The target is a bacterial protein-tyrosine-phosphatase.

Target sequence: MKRILVLCTGNSCRSVMAEALINQLKGAEFQAVSAGSQPAGYVHPKSIETLKRHGIDPGHPVSKSWDEFAGQPFDYVITVCDQAANEVCPIFYGEYKKLHWSTPDPAKAEGTEAEIEAAFDEAFQLLKTRIEEELV

Starting minibinder sequence: QNKYDFEKLMTEDMLEQMEEQRENFKKNKEKIQRRKKKYEEEGDYDSDNYHDLVFFEEMMDFYEEKYLNQ

Predicted starting complex, target first:
Amino acid sequence: MKRILVLCTGNSCRSVMAEALINQLKGAEFQAVSAGSQPAGYVHPKSIETLKRHGIDPGHPVSKSWDEFAGQPFDYVITVCDQAANEVCPIFYGEYKKLHWSTPDPAKAEGTEAEIEAAFDEAFQLLKTRIEEELV
Amino acid sequence: QNKYDFEKLMTEDMLEQMEEQRENFKKNKEKIQRRKKKYEEEGDYDSDNYHDLVFFEEMMDFYEEKYLNQ
Repeated sequence: MKRILVLCTGNSCRSVMAEALINQLKGAEFQAVSAGSQPAGYVHPKSIETLKRHGIDPGHPVSKSWDEFAGQPFDYVITVCDQAANEVCPIFYGEYKKLHWSTPDPAKAEGTEAEIEAAFDEAFQLLKTRIEEELV
Repeated sequence: QNKYDFEKLMTEDMLEQMEEQRENFKKNKEKIQRRKKKYEEEGDYDSDNYHDLVFFEEMMDFYEEKYLNQ
């Protein structure tokens, strides 16, 4: 079983969706957790709604600090936002594969409820494609 | 003209998150407010984190009014 740490600064949207996607689509070979450097402390309800709408079990996600995983070994560290990619280096040791899956922030979407849902769906689909292509 | 309907967004999952952290609500809200203000002082209104902080402050205001101010 290979361990994956998925990082985004707030750990409320993109990293939460990626964690759930990896665990459901690749759970036979991979186990994912997610964290952030400055966690919001709450998971965005549209993240959970989007996962459910696409048939992915969100589980009980928690917005949490990467400090909870300090000293733990990981086979992969994956950043999903550009800010997290700049933050990750100082606290994880050992040999792991670093991947960066730049994903637009769906929480920035403005407009109607449907337009906001479309932004979350786009982020979901981009993450799903990356997972299917790169976690083999 | 609110793009979010917080009554609809206060789902069972969201309410559970709020209730689990209820004892620390005031501290958590102050932390979010301080972080939001720091982005504003730096003029960084486009930061991913800034938008999350704005959203959760509003969600916490809704939760406080409906469930804490009885």

Every structure and binding outcome here was computed rather than measured.

## Candidate 1: Q21K+D52E

The bottom line on Q21K+D52E was improved predicted binding. In the binder's first helix, K21 kept glutamine's hydrogen bond to the backbone of target G41 and its contact with target Y42. In the third helix, E52 was longer than aspartate but still lay near the like-charged target D105. Elsewhere, binder Y39 gained a hydrogen bond to target Q83. Contacts at the mutated sites did not explain the gain. Both mutations were carried forward.

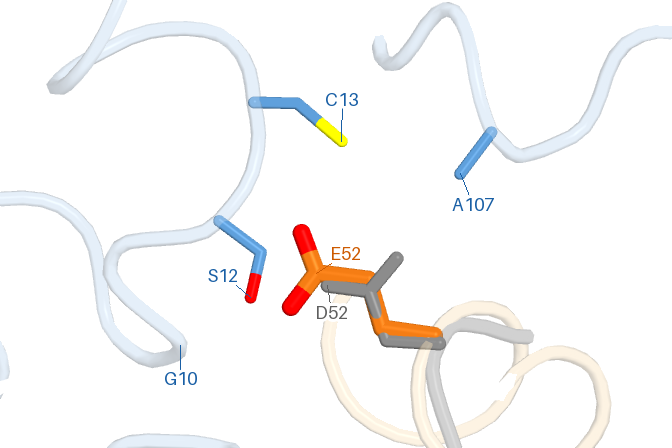
D52E beside target G10, S12, C13 and A107, with the old side chain in gray, the new one in orange and target residues in blue. Dashes in these pictures mark polar contacts in a single prediction; the text counts only contacts that most of the models share.

## Candidate 2: M18V+M60Y

Taken as a pair, M18V+M60Y was predicted to bind far less tightly than the best design so far. Both methionines had rested against target Y42, reaching it from different helices, and the variant could not be placed reliably. A short, branched valine and a bulky tyrosine may fit around that ring less readily than flexible methionines.

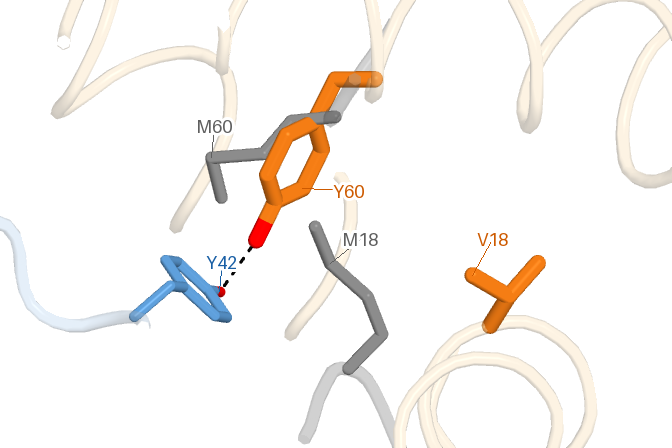
M18V and M60Y around target Y42.

## Candidate 3: S47M+H51F

Checked computationally, S47M+H51F looked like a wash. Binder M47 replaced serine's hydrogen bond to target Q83 with packing, while F51 kept histidine's contact with target K108 and added A107. Binder D48 gained contacts along target C81 to Q83, but target K108 lost its salt bridge to D48 and its hydrogen bond to the binder's D46 backbone. Gains and losses may have cancelled, and neither mutation was kept.

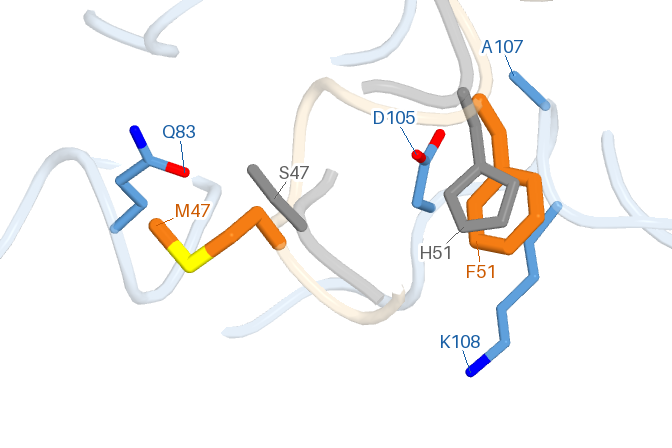
S47M and H51F with target Q83, D105, A107 and K108.

## Candidate 4: Y39R+F55W

For Y39R+F55W, the verdict was much poorer predicted binding. Binder R39 still hydrogen-bonded to target Q83, and W55 still lay against target H44 and P45. Elsewhere, binder D48 traded its salt bridge with target K108 for contacts along C81 to Q83, while binder I32 and S47 lost target Y42 and Q83, respectively. The larger ring or the new charge may have shifted the fit.

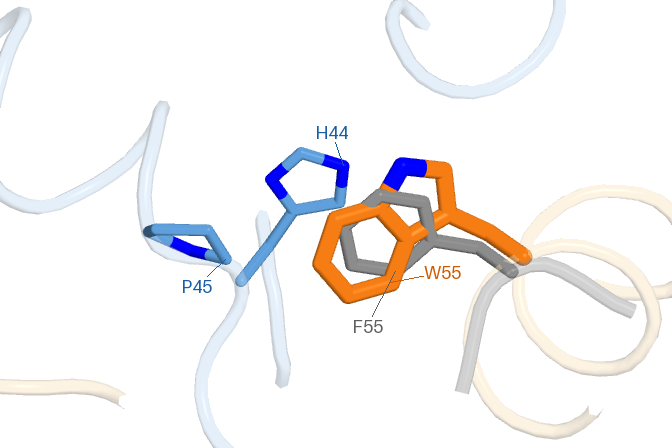
F55W next to target H44 and P45.

## Candidate 5: D48Y+F55N

The D48Y+F55N variant was expected to hold the target far more weakly than the best design so far, and it yielded no dependable complex. Binder D48 had formed salt bridges with target R14 and K108, which neutral tyrosine cannot make. Binder F55 had covered target H44 and P45, a job probably ill suited to small, polar asparagine. Either loss could have been responsible.

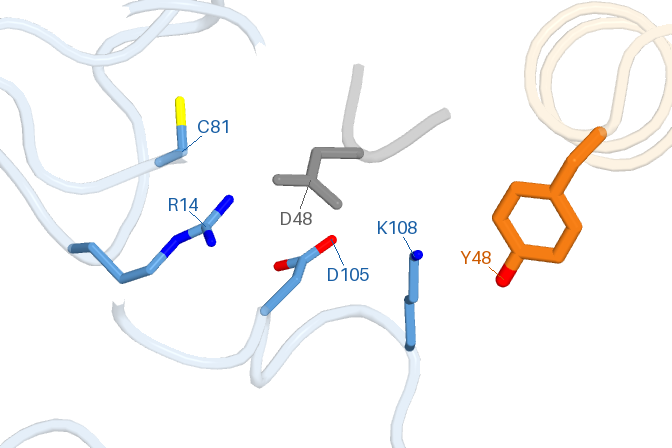
D48Y overlaid on the earlier design's pose, with target R14, C81, D105 and K108.

## Candidate 6: M14Y+F55V

In silico, M14Y+F55V looked like a major downgrade. Binder M14 had touched target Y42 and P45, with binder F55 meeting the same proline and neighbouring H44. Tyrosine may have crowded this patch, or valine may have left a gap, but the variant's placement was too uncertain to tell.

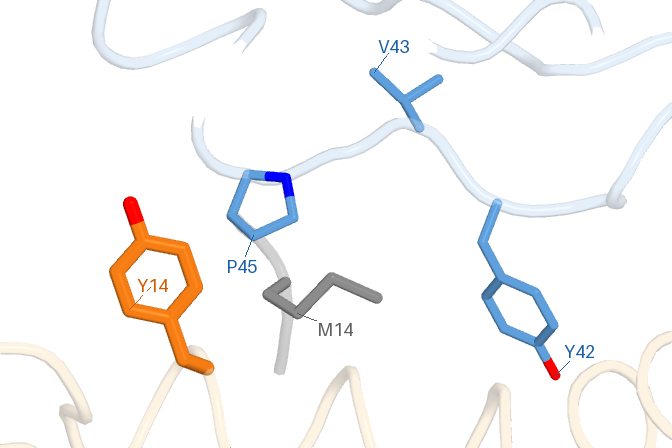
M14Y superimposed on the earlier design's pose, near target Y42, V43 and P45.

## Candidate 7: K21N+F56N

The upshot of K21N+F56N was much weaker predicted binding, with no convincing bound arrangement. Binder F56 had nestled among target S12, A40, Y42, V43 and H44, and asparagine probably could not fill the space its ring left. Shortening binder K21 also put its contacts with target G41 and Y42 at risk, so the blame could not be assigned to one site.

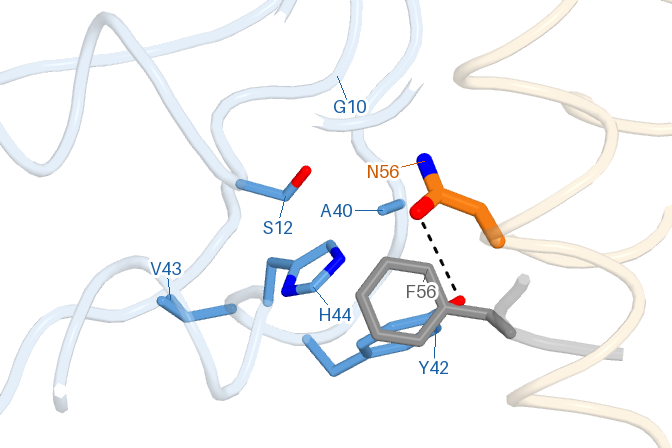
F56N among target G10, S12, A40, Y42, V43 and H44.

## Candidate 8: M14E+M18Q

Taken together, M14E+M18Q was predicted to bind far less tightly than the best design so far. These methionines, a turn apart on the first helix, had both leaned on target Y42, with M14 also reaching target P45. No reliable complex emerged. Glutamate and glutamine are close to methionine in length, suggesting that the trouble was burying charged or polar groups.

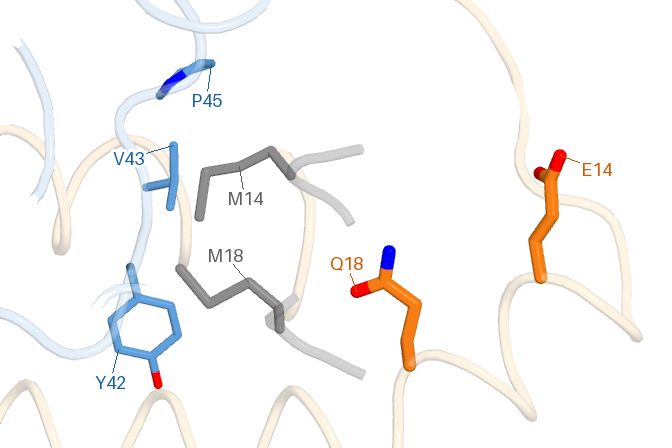
M14E and M18Q laid over the earlier design's pose, with target Y42, V43 and P45.

## Candidate 9: K31M+N49H

Checked in silico, K31M+N49H looked like an upgrade. Binder H49 kept asparagine's contact with target T9 and also reached target Q38, packing against it and hydrogen-bonding to its backbone. Binder M31 only grazed target P39 and A40, where lysine had made no steady contact. Histidine's reach is a plausible explanation, though it was not tested alone.

Elsewhere, binder Y4 gained a hydrogen bond to the backbone of target A107, while binder K21 and S47 lost theirs to target G41 and Q83. Both mutations were carried forward.

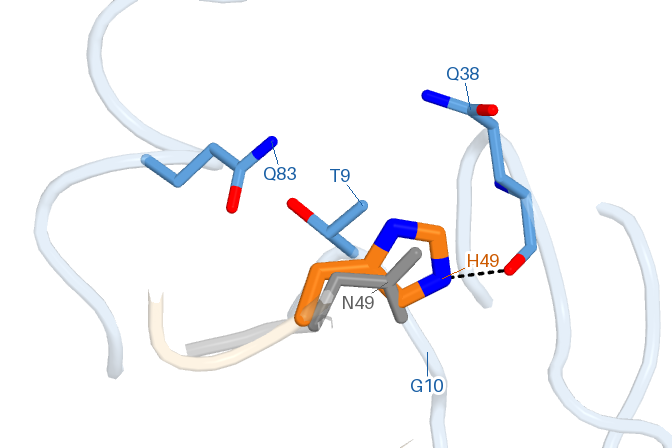
N49H beside target T9, G10, Q38 and Q83.

## Candidate 10: Q17I+F55M

The bottom line on Q17I+F55M was poorer predicted binding. Binder Q17 had lain against target Y42 and V43 and hydrogen-bonded to the V43 backbone. Isoleucine's side chain cannot make that bond, and it merely brushed target I48 and P61. Binder M55 kept target H44 but lost P45, and binder M14 lost target Y42. New contacts from binder Y4 and K21 apparently did not compensate.

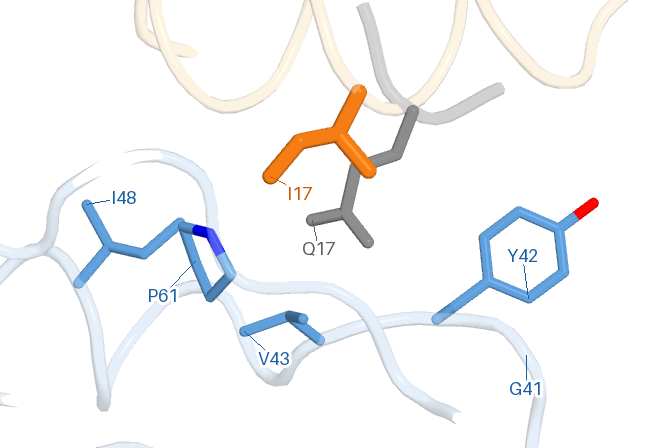
Q17I with target G41, Y42, V43, I48 and P61.

## Candidate 11: K21A+D48L

The K21A+D48L variant was expected to bind much more loosely than the best design so far. Binder L48 still touched target D105 and K108, but the salt bridges to target R14 and K108 were gone. Binder A21 kept target Y42 and lost G41. Removing an acid from beside target D105 might sound helpful, yet the lost attractions probably outweighed any relief.

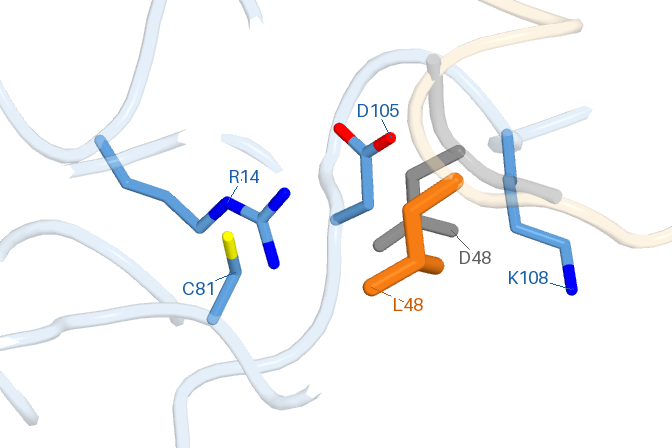
D48L among target R14, C81, D105 and K108.

## Candidate 12: Y39F+E52Q

Once modelled, Y39F+E52Q looked like a downgrade. Without tyrosine's hydroxyl, binder F39 lost the hydrogen bond to target Q83 and scarcely reached it. Binder residue 52 made only glancing contacts around target G10 and S12, both before and after losing its charge. The missing hydroxyl offered the more visible explanation, although the charge may also have mattered.

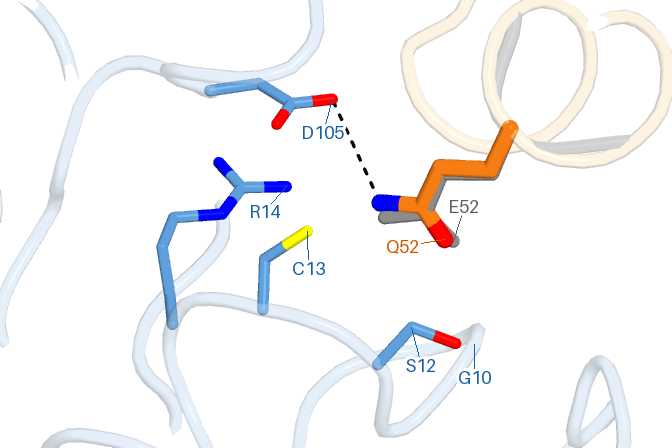
E52Q near target G10, S12, C13, R14 and D105.

## Candidate 13: R35M+D46Q

For R35M+D46Q, the verdict was improved predicted binding. In the second helix, M35 stayed against target Q38 but gave up arginine's hydrogen bond to the backbone of target P39. In the following loop, Q46 kept the hydrogen bond to target K108, which used the binder's backbone. Binder K8 also lost a salt bridge with target E113, so these changes did not account for the gain. Both mutations were carried forward.

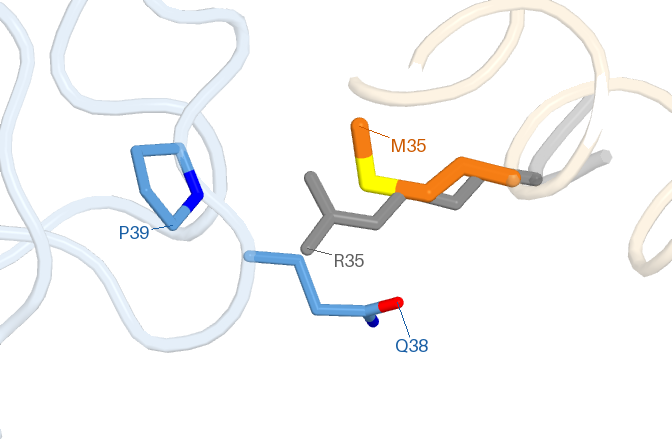
R35M alongside target Q38 and P39.

## Candidate 14: D13E+F56H

As a pair, D13E+F56H was predicted to bind less tightly than the best design so far. Binder E13 preserved aspartate's contact with target I48 and salt bridge with target K52. Binder H56 made hydrogen bonds to target S12 and the Y42 backbone but lost phenylalanine's contact with V43. Meanwhile, binder E52 left target G10 and S12 for a salt bridge with R14. The new polar bonds may have been a poor trade for nonpolar packing.

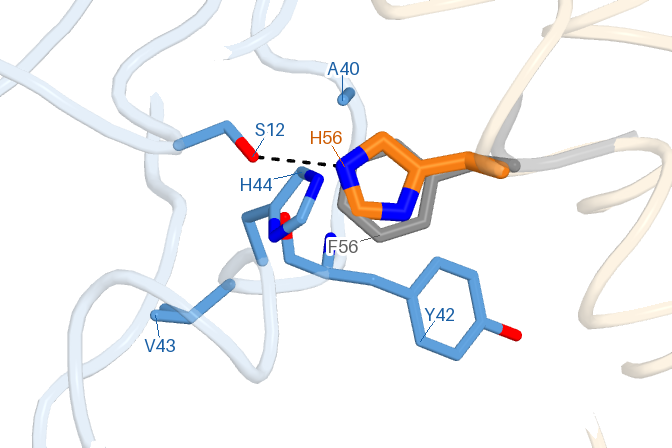
F56H among target S12, A40, Y42, V43 and H44.

## Candidate 15: L9K+N28Y

Checked computationally, L9K+N28Y looked like a steep downgrade, with no trustworthy placement on the target. Binder L9 had sat against target P45 and K46, so lysine would bring a positive charge near another. Binder N28 had only skimmed target Y42, and there may have been too little room for tyrosine.

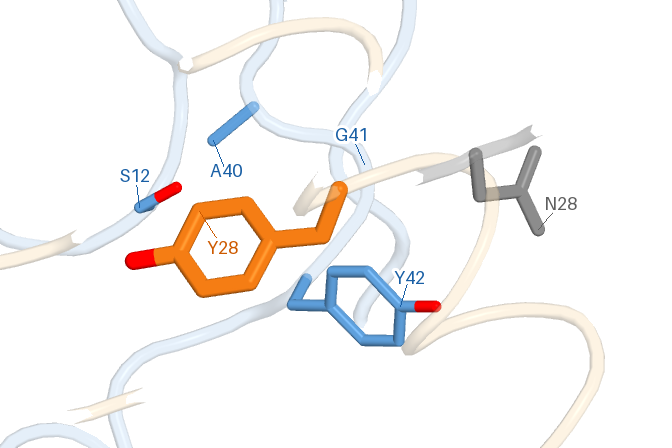
N28Y overlaid on the earlier design's pose, with target S12, A40, G41 and Y42.

## Candidate 16: M18A+N28Y

The upshot of M18A+N28Y was far poorer predicted binding, and the complex was again uncertain. Alanine removed most of a side chain that had rested on target Y42, while tyrosine added bulk where asparagine had hardly touched that ring. A cavity, crowding or both could explain the result.

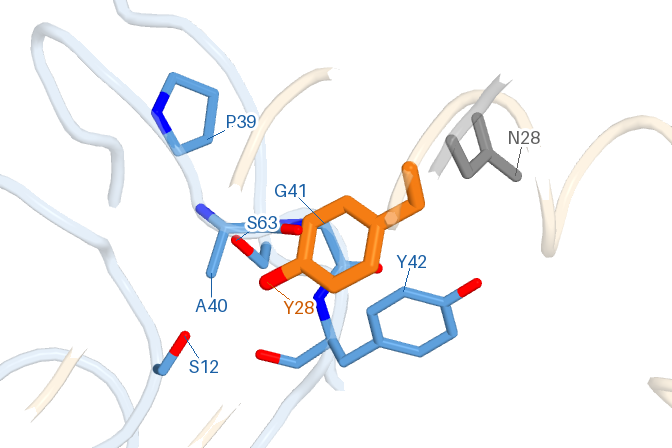
N28Y superimposed on the earlier design's pose, near target S12, P39, A40, G41, Y42 and S63.

## Candidate 17: N28W+F56L

The N28W+F56L variant was expected to bind far more weakly than the best design so far, and it could not be positioned with confidence. Tryptophan put an even larger ring near target Y42. Leucine kept binder position 56 hydrophobic but lacked the flat ring that had fitted among target S12, A40 and Y42 to H44. Shape may have mattered at either site.

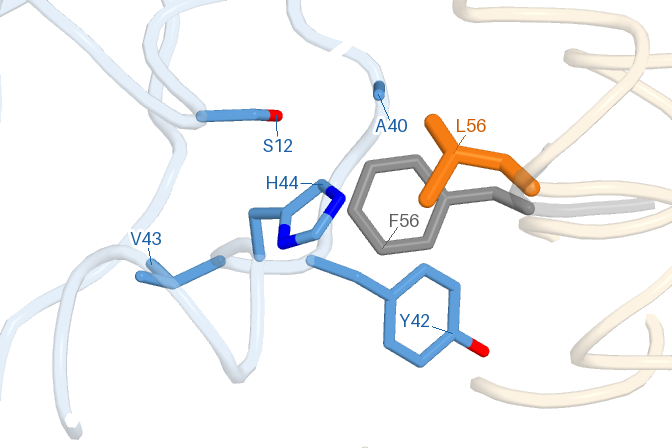
F56L laid over the earlier design's pose, with target S12, A40, Y42, V43 and H44.

## Candidate 18: E52Q+M59R

In silico, E52Q+M59R looked like a large step down and gave no reliable complex. In the best design so far, E52 now lay against target G10, S12 and A40 and hydrogen-bonded to S12, while binder M59 just brushed target P45. Neutralizing the glutamate may have weakened its hold, or arginine may have been awkward beside the nonpolar proline.

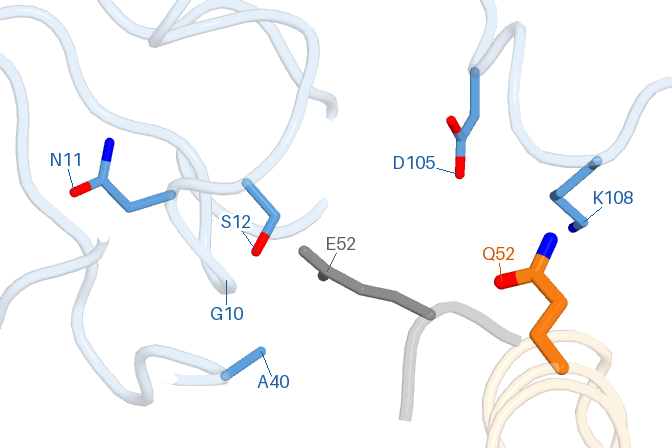
E52Q overlaid on the earlier design's pose, with target G10, N11, S12, A40, D105 and K108.

## Candidate 19: Y39N+H49D

The bottom line on Y39N+H49D was much poorer predicted binding. Binder N39 lost tyrosine's hydrogen bond to target Q83 and found no lasting contact. Binder D49 kept target T9 but lost both the packing and the backbone hydrogen bond at target Q38. Both replacements were probably too short to reach the old partners.

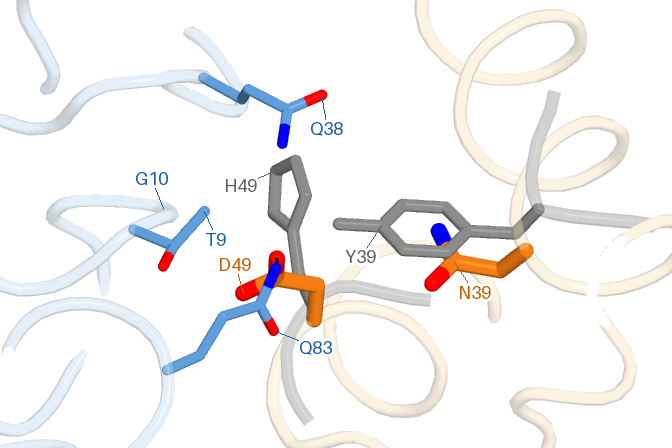
Y39N and H49D with target T9, G10, Q38 and Q83.

## The resulting design

Candidate 13 was the best overall. It carried Q21K+K31M+R35M+D46Q+N49H+D52E, and its predicted binding was far better than that of the starting design.

Final sequence: QNKYDFEKLMTEDMLEQMEEKRENFKKNKEMIQRMKKKYEEEGDYQSDHYHELVFFEEMMDFYEEKYLNQ

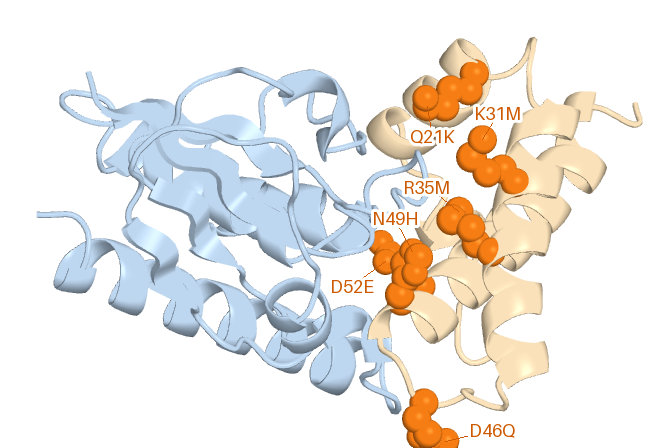
The whole final complex, with the target in pale blue, the binder in pale orange and side chains that differ from the start as orange spheres.

## What this target wants

The predictions favor a largely hydrophobic grip on the target's A40 to P45 stretch. Binder M14, M18, I32, F56 and M60 surrounded target Y42, while binder L9, M14 and F55 met target P45. Flexible methionines at 14, 18 and 60 and phenylalanines at 55 and 56 appear to suit this surface, though mutations always came in pairs, so each preference is an inference.

Around that core, they favor polar groups with enough reach: binder Q17 for the target V43 backbone, Y39 for target Q83, H49 for target Q38 and E52 for target S12. They also favor acids facing the target's positive charges, with binder D48 meeting R14 and K108, and binder D13 meeting K52.

The predictions argue against shrinking the core side chains or making them polar, removing the charge at binder 48 or 52, shortening 39 or 49, and putting a large aromatic ring at 28.